The target is a pyruvate kinase C-terminal domain-containing protein from a Candidatus Bathyarchaeota archaeon. Its site combines helices and loops, with aromatic and aliphatic patches set among charged side chains.

Target sequence: MVEISKILYFDTLGLQNTENVVAAVKERIMKGDIEHVIVCSIAGRTALSIADAIKDFNVHICCVSGTASWQIHGYEWPLMRGKLRERLERLKVDIIERTPSTLSGDTIDYGLARYGWIPASWIVAETLELVDGYGLKTAVEGVLVATDSEIVPPYVKAISVAGTGSGANTAIVAKSTYSACMFSRDPDRRFQILEILAMPKYKKWHEAIDAGEFHIEETK

The starting design is a 91-residue minibinder: SRELRRLLRRIRREAREGKMSPPRVNYFVDRVLYEKYGIRPPIGGYVEEGVVVSAESVRRVIEFLLFEYRDDEEVREALELLKSILERLEQ

A model of the two together, with the target as the first chain:
Amino acid sequence: MVEISKILYFDTLGLQNTENVVAAVKERIMKGDIEHVIVCSIAGRTALSIADAIKDFNVHICCVSGTASWQIHGYEWPLMRGKLRERLERLKVDIIERTPSTLSGDTIDYGLARYGWIPASWIVAETLELVDGYGLKTAVEGVLVATDSEIVPPYVKAISVAGTGSGANTAIVAKSTYSACMFSRDPDRRFQILEILAMPKYKKWHEAIDAGEFHIEETK
Amino acid sequence: SRELRRLLRRIRREAREGKMSPPRVNYFVDRVLYEKYGIRPPIGGYVEEGVVVSAESVRRVIEFLLFEYRDDEEVREALELLKSILERLEQ
């Protein structure tokens, strides 16, 4: 049997991509086999957009954000705050902000890199980024974090959403697992990317951010 | 290194053109470490606008990194430049 489906490809980076990702996620959950949606959203705006769009479905949604250690990278924790956080809580979005990831640059390896050390986890992350830039690596990271925090059970289908700067542009369907099981020899425990729903074709994400087209905003 | 020299020229140009902000300085701090050591910032593919980055937070990061990389002249040069830019923004 063969299944035919479509993938959204984005020619550019930016916030304008988010609405199409939201629509793709909503369309995909209509098939009825997805119980969990994971959104890698620092301040929670993308998670809110998705939560609003799917609130009438019986689907669990969670938001993976940065941990307290992000403060050594210039961010004020908790990253999700104020009325945005309150709206997420009212929509029963589980907020995951206390579980670190081994695919993040924010691990014990951060301090070791100055000695020329390249961790295996960073090689994995760089390889995933060849597919669609930052988005796929982070979408995978979000599944592992959500599973390791026990907010999403292991070995189930989940959608994970990520992007590049101020725009969601990546969505996958994955089989969840613990980070320790990512490369398990048991296929029933192993991490799997089952479908790609959206990704950018734009492969110059460093140059775009460097040119000032997309940047992290200072909130007043 | 050639990549770092190019980055420094870009940083100086953006400062002269009035394009710097605390979040932009923070971005360049990450780029310095990435260009020299391949160090991955944590933000990666996490999605958002509205993330809070203050001048005080960025200053503390730069001071921390100036200590951590005190034996790396290239990194120190770049971070001292970014620190001076940040100080001017606060005035």

The binder meets the site mainly through its second and third helices and the long loop between them. All structures and binding effects described here come from prediction, not from experiment. Each step makes replacements in the best design so far and is judged against it; because they come in groups, their individual roles are inferences.

The first step, Arg31Gln/Leu33Phe/Glu48Ser, is predicted to be severely damaging. In the starting binder, Arg31 forms a salt bridge with target Asp210, Leu33 rests on target Tyr110, and Glu48 pairs its backbone with target Gly165. The variant cannot be placed reliably, so the cause remains open.

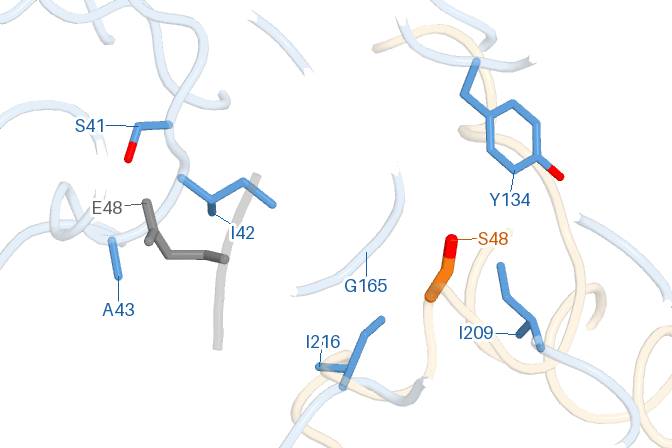
Glu48Ser, overlaid on the earlier pose near target Ser41, Ile42 and Gly165, with the old side chain gray, the new one orange and target residues blue. Here and below, any dashes link polar atoms that lie close in one sampled model; only those that persist from model to model count as bonds in the text.

With Pro23Ala/Ser54Thr/Val61Arg, predicted binding is greatly improved. Replacing proline frees a backbone NH, which may explain the new hydrogen bond from Ala23 to target Glu218. Thr54 preserves the hydrogen bond to target Glu76, while Arg61, on the third helix, shifts from the target's Ile72 and His73 to His73 and Gly74. Binder Tyr34 also gains a hydrogen bond to target Glu126. All three replacements are carried forward.

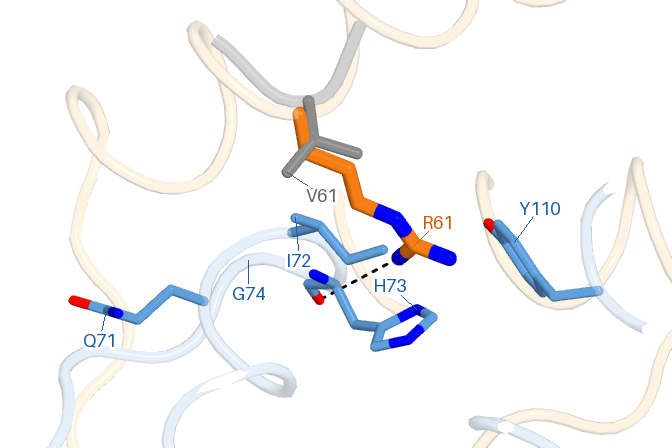
Val61Arg beside target Ile72, His73 and Gly74.

Tyr37Trp/Val51Met/Ser57Arg is a poorer predicted binder. Trp37 and Met51 bring extra bulk to the same partners. Arg57 gains a salt bridge with target Glu76 but gives up the serine's hydrogen bond to the target's Gly74 backbone, possibly an unfavorable trade.

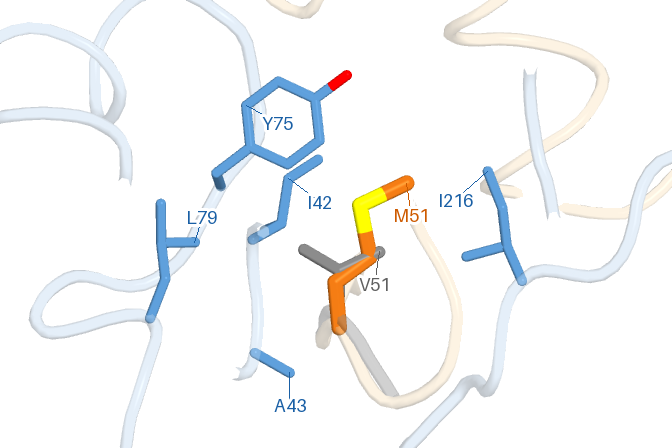
Val51Met among target Ile42, Tyr75 and Ile216.

Gly44Ile/Thr54His/Arg61Ile ranks far lower. Ile44 hardly reaches the target, His54 still bonds to target Glu76, and Ile61 returns to the contacts valine made. Binder Gly45 loses its hydrogen bond to target Thr138, perhaps because a branched neighbor restricts the loop.

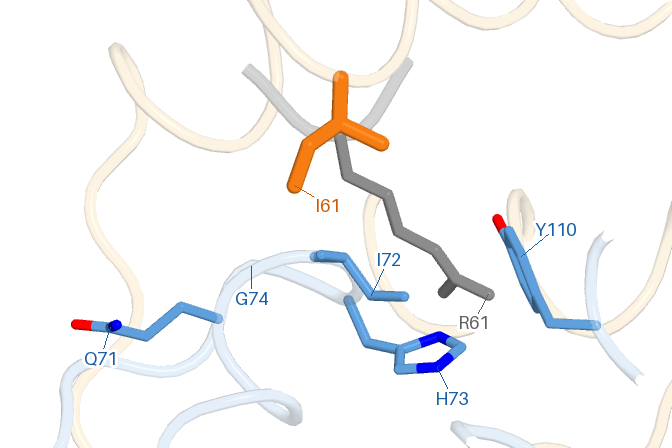
Arg61Ile beside target Ile72, His73 and Gly74.

Predicted affinity decreases sharply with Tyr27His/Val58Thr/Leu65Lys. His27 stays against target Ile209, Thr58 makes no lasting contact, and Lys65 gains a hydrogen bond to target Tyr110. Elsewhere, hydrogen bonds to target Glu218 and Glu126 disappear. Making three helical positions more polar may unsettle the binder's own packing.

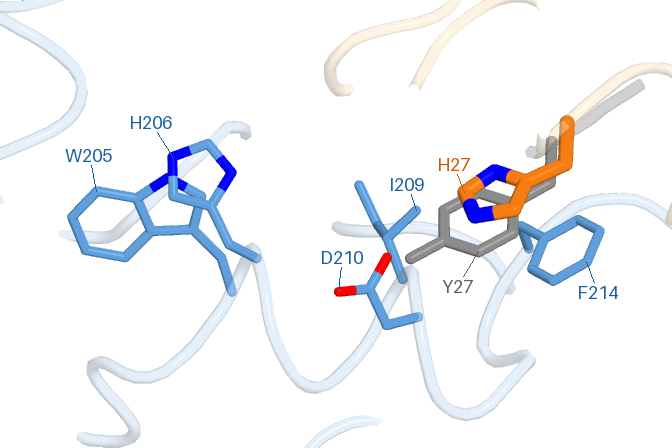
Tyr27His near target Trp205, Ile209 and Asp210.

Ile39Arg/Arg40Tyr/Thr54Leu is predicted to be highly damaging. In the loop, Arg39 takes over the salt bridges that Arg40 made with target Glu126 and Glu129, but abandons isoleucine's packing against target Tyr110 and Ala113. Tyr40 turns toward target His73, and Leu54 cannot supply threonine's hydrogen bond to target Glu76. Keeping the charge nearby appears insufficient.

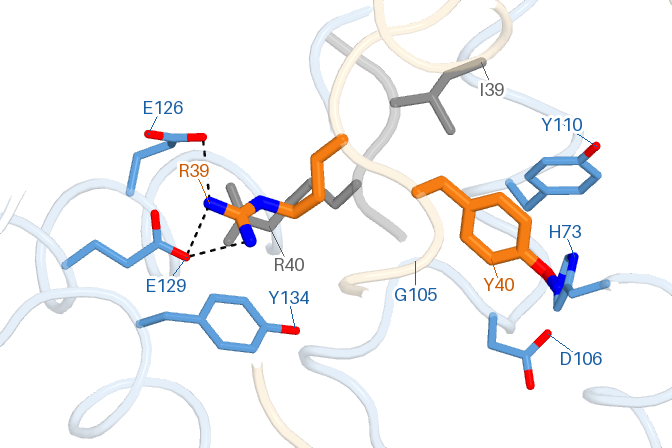
Arg40Tyr and Ile39Arg with target His73, Tyr110, Glu126 and Glu129.

Gly44Pro/Tyr46Glu/Val47Asp greatly reduces predicted binding. Tyr46 had filled a pocket lined by target Ile42, Val64 and Trp70, bonding to Glu141 there, and Val47 had paired with the target's backbone. The pose shifts and these contacts go. Pro44 meets target Tyr134 and Asp47 pairs with target Arg45, but acids probably substitute badly for hydrophobic anchors.

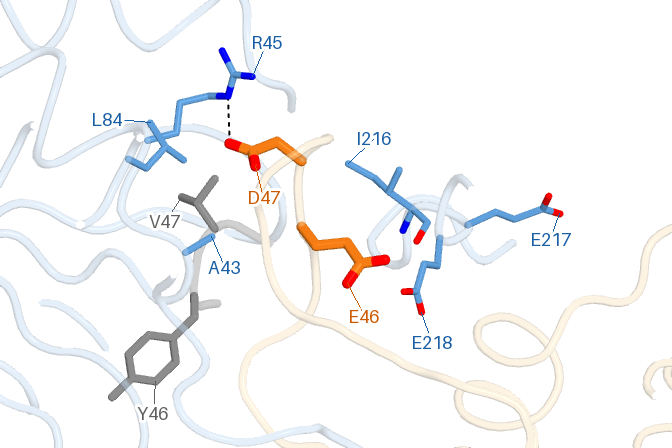
Tyr46Glu and Val47Asp near target Ala43, Arg45 and Ile216, with the old binder overlaid on the new pose.

Arg24Tyr/Glu49Asp/Phe64Ile ranks lower. Tyr24 gains packing on target His215 and Ile216, while Ile64 loses phenylalanine's marginal contact. Asp49 leaves target Leu15 and Ser166 for a hydrogen-bond network spanning target Ser41 to Thr46. These largely richer contacts do not explain the decline.

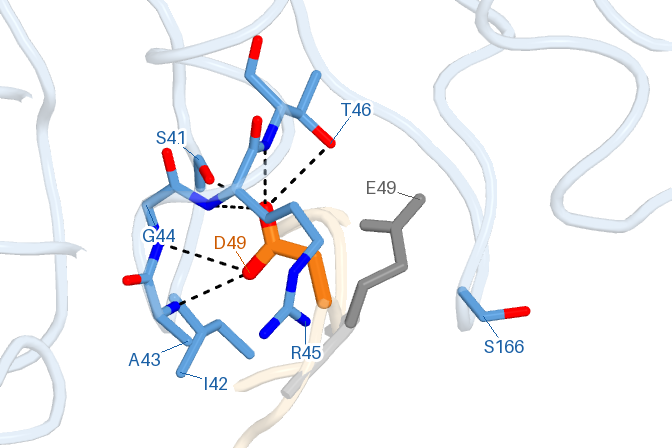
Glu49Asp beside target Ser41, Ala43, Arg45 and Thr46.

Ala23Tyr/Ile39Met/Pro42Ile is predicted to be tolerated, with essentially no change, and is not kept. Tyr23 loses the backbone hydrogen bond to target Glu218. Met39 retains isoleucine's partners, and Ile42 extends proline's packing to target Tyr75 and Asp106. Both loop positions seem to accept some hydrophobic variation.

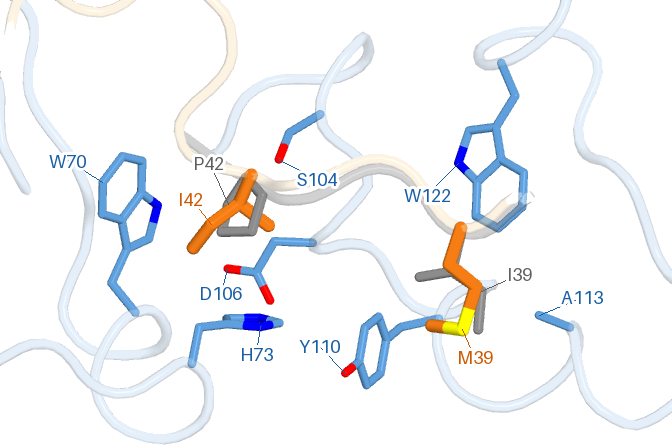
Pro42Ile and Ile39Met with target Trp70, His73, Tyr110 and Trp122.

Glu49Gln/Val52Ala/Leu65Tyr is a much poorer predicted binder. Gln49 keeps target Leu15 but loses Arg45 and Ser166. Ala52 retains its backbone pairing with target Glu76 while shedding side-chain packing. Tyr65 adds hydrogen bonds to target His73 and Tyr110, yet, like lysine there, it may disturb packing that leucine supports.

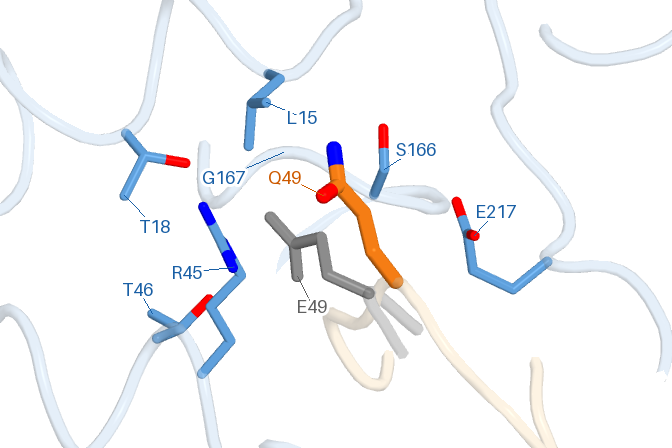
Glu49Gln near target Leu15, Arg45 and Ser166.

For Arg40Met/Ile43Arg/Glu68Tyr, predicted affinity decreases steeply. Met40 forfeits the salt bridges to target Glu126 and Glu129, and Tyr68, on the third helix, only leans on target Arg114 where glutamate paired with its charge. Arg43 trades some packing for a hydrogen bond to target Tyr75. Losing complementary charges at two separate patches is a plausible cause.

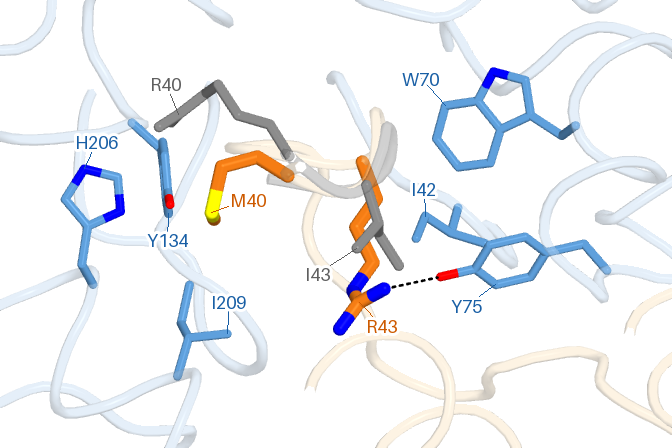
Arg40Met and Ile43Arg near target Trp70, Tyr75 and Tyr134, with the old binder overlaid on the new pose.

Ser21Asn/Pro42Val/Thr54Ser is predicted to be advantageous and becomes the best design so far. Val42 keeps proline's contacts with target Trp70 and His73 and adds Asp106. The restored Ser54 still bonds to target Glu76, while Asn21 loses serine's bond to target Glu218. Valine may fit better, though these small contact changes leave the gain largely unexplained.

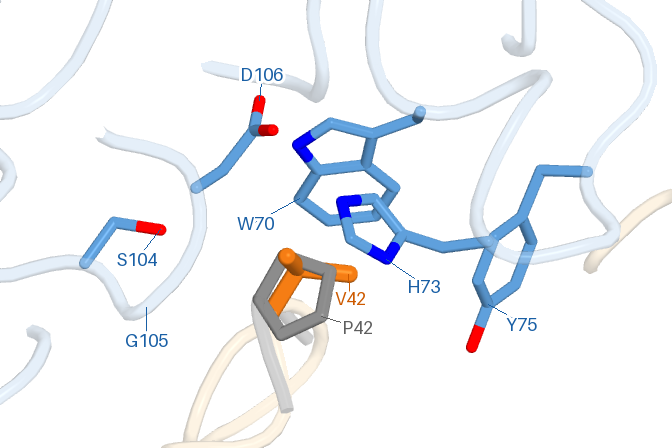
Pro42Val against target Trp70, His73 and Asp106.

After Val42Leu/Gly50Asn/Glu68Tyr, predicted binding is strongly reduced. Leu42 keeps valine's partners and adds target Gly105, and Asn50 bonds to target His215. Tyr68 again removes the salt bridge to target Arg114, a recurring suspect, although losing a flexible loop glycine could also matter.

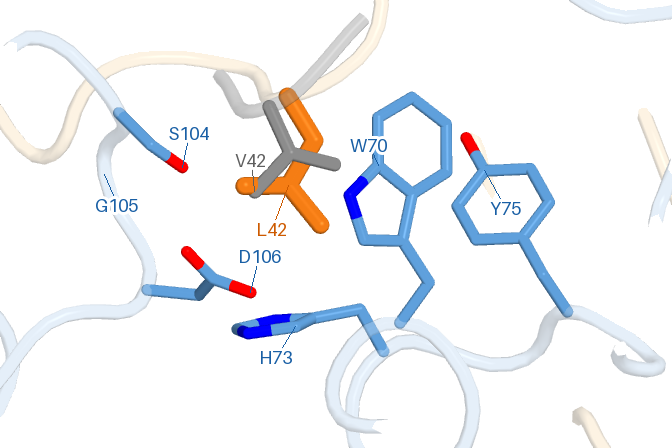
Val42Leu with target Trp70, His73, Gly105 and Asp106.

Arg40His/Glu48Leu/Val52Phe ranks much lower. His40 still hydrogen-bonds to target Glu126 and Glu129, but, being shorter and mostly neutral, loses the salt bridges and the packing on target Trp122. Leu48 adds contact with target Ile42 and Ile216, while Phe52 loses the backbone pairing with target Glu76. The acidic patch seems to need a true positive charge.

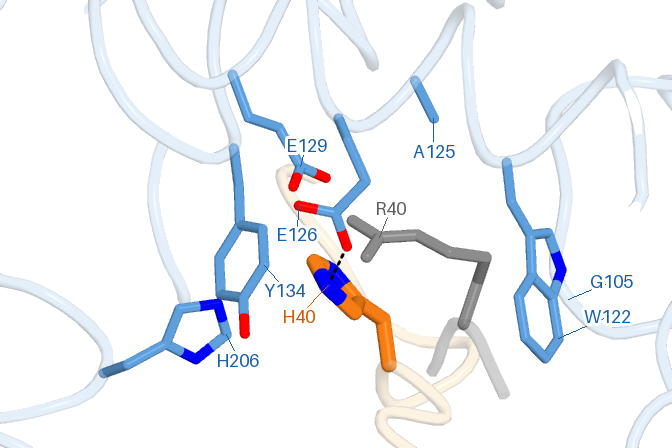
Arg40His near target Trp122, Glu126 and Glu129.

With Gly38Ala/Glu49Ser/Val52Ala, predicted binding is about unchanged, and the replacements are not retained. Ala38 remains peripheral. Ser49 exchanges glutamate's contacts for backbone pairing with target Gly165, and Ala52 keeps its pairing with target Glu76 while reaching Leu79 and Thr219. Neither Glu49 nor Val52 looks indispensable, which casts more suspicion on the earlier Leu65Tyr.

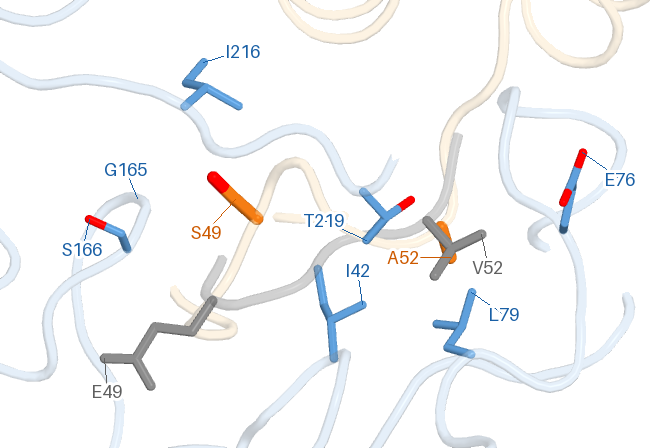
Glu49Ser and Val52Ala near target Glu76, Gly165 and Thr219, with the old binder overlaid on the new pose.

Gly45Ser/Glu48Phe/Glu68Asp is predicted to be very damaging. Ser45 gains a hydrogen bond to target Lys137 but loses glycine's backbone pairing with target Gly163. Phe48 adds hydrophobic contacts, including target Phe214. Asp68 keeps the negative charge yet scarcely reaches target Arg114, suggesting that length matters too.

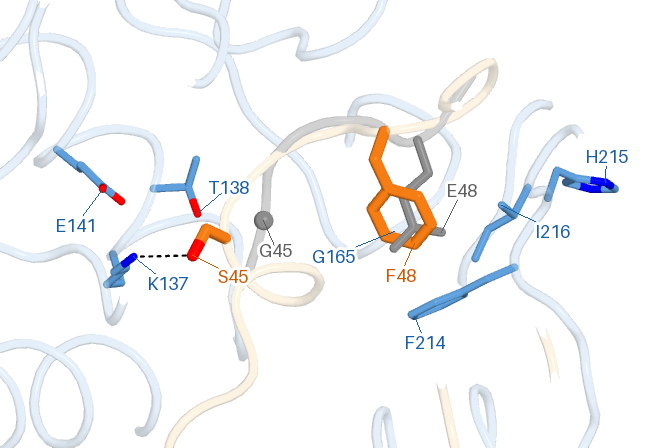
Glu48Phe and Gly45Ser near target Lys137, Thr138, Gly165 and Phe214.

Predicted affinity decreases with Tyr34Phe/Tyr46Glu/Glu48Ala. Phe34, on the second helix, lacks the hydroxyl that bonded to target Glu126. Glu46 fills less of tyrosine's pocket and lies near target Glu141, where repulsion is likely. Ala48 preserves the backbone pairing with target Gly165.

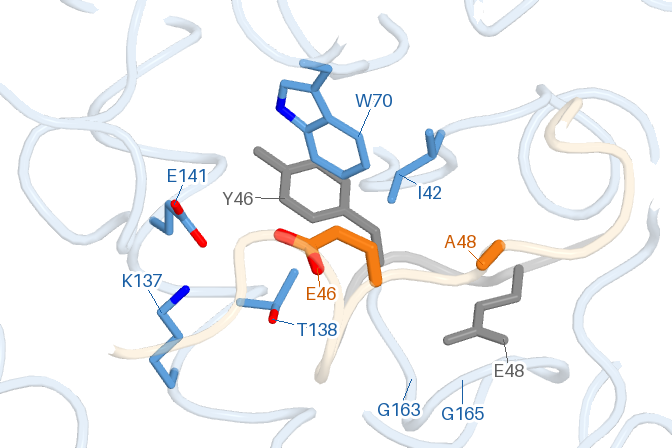
Tyr46Glu and Glu48Ala near target Ile42, Thr138, Glu141 and Gly165.

Ile43Gly/Tyr46Leu/Val47Pro is a better predicted binder and is kept. The pose shifts: Leu46 leaves tyrosine's pocket for target Thr164, Ile209, Phe214 and Ile216, and Pro47 exchanges valine's backbone pairing for packing on target Tyr75 and Thr219. Gly43 gives up isoleucine's packing but bonds through its backbone to target Tyr134. Glycine's freedom and proline's constraint may together let the loop settle on a different hydrophobic surface.

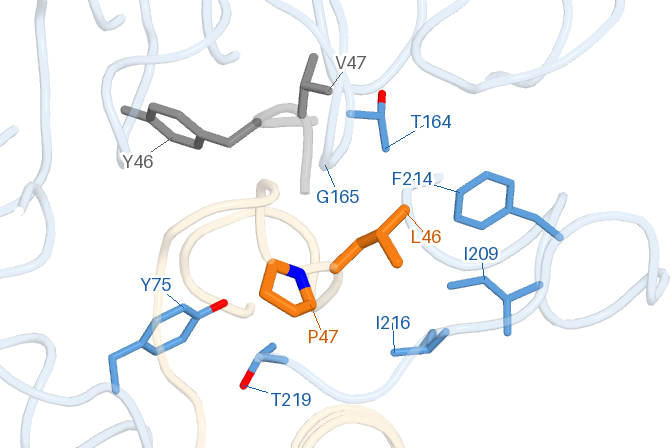
Tyr46Leu and Val47Pro with target Tyr75, Ile209, Phe214 and Ile216, with the old binder overlaid on the new pose.

This design is the best overall, ranking far above the start with a confidently predicted interface. It carries Ser21Asn/Pro23Ala/Pro42Val/Ile43Gly/Tyr46Leu/Val47Pro/Val61Arg.

Final sequence: SRELRRLLRRIRREAREGKMNPARVNYFVDRVLYEKYGIRPVGGGLPEEGVVVSAESVRRRIEFLLFEYRDDEEVREALELLKSILERLEQ

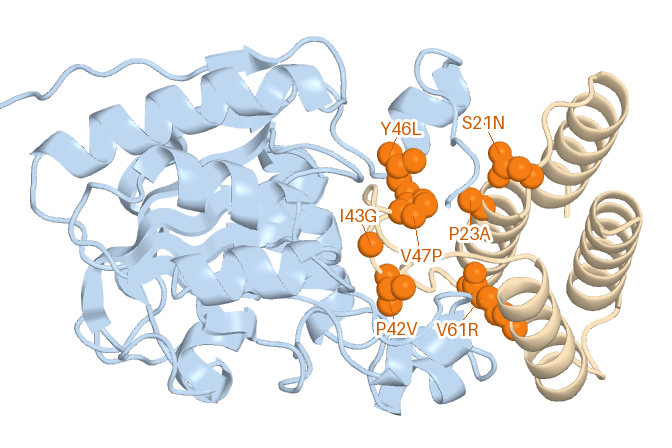
The whole final complex, with the target pale blue, the binder pale orange and side chains that differ from the start as orange spheres.

The predictions favor long, complementary charges at two binder positions: Arg40 against target Glu126 and Glu129, and Glu68 against target Arg114. Every variant changing either ranks far lower, though always alongside other replacements. They also favor a hydroxyl at binder positions 34 and 54, for target Glu126 and Glu76, and arginine at 61 beside target His73 and Gly74. In the final model, binder Tyr27 and Arg31 cover target Trp205, with Arg31 also pairing with target Asp210.

In the binder's loop, the predictions favor hydrophobic side chains at 39, against target Tyr110 and Trp122, and at 42, against target Trp70 and His73. Position 46 suits either tyrosine in the original pocket or, with Gly43 and Pro47, leucine by target Phe214 and Ile216. They argue against an acid at 46, giving up the glycines at 44 and 45, or putting lysine or tyrosine at 65. Extra contacts alone seldom bring a predicted gain when an established salt bridge or backbone pairing is lost.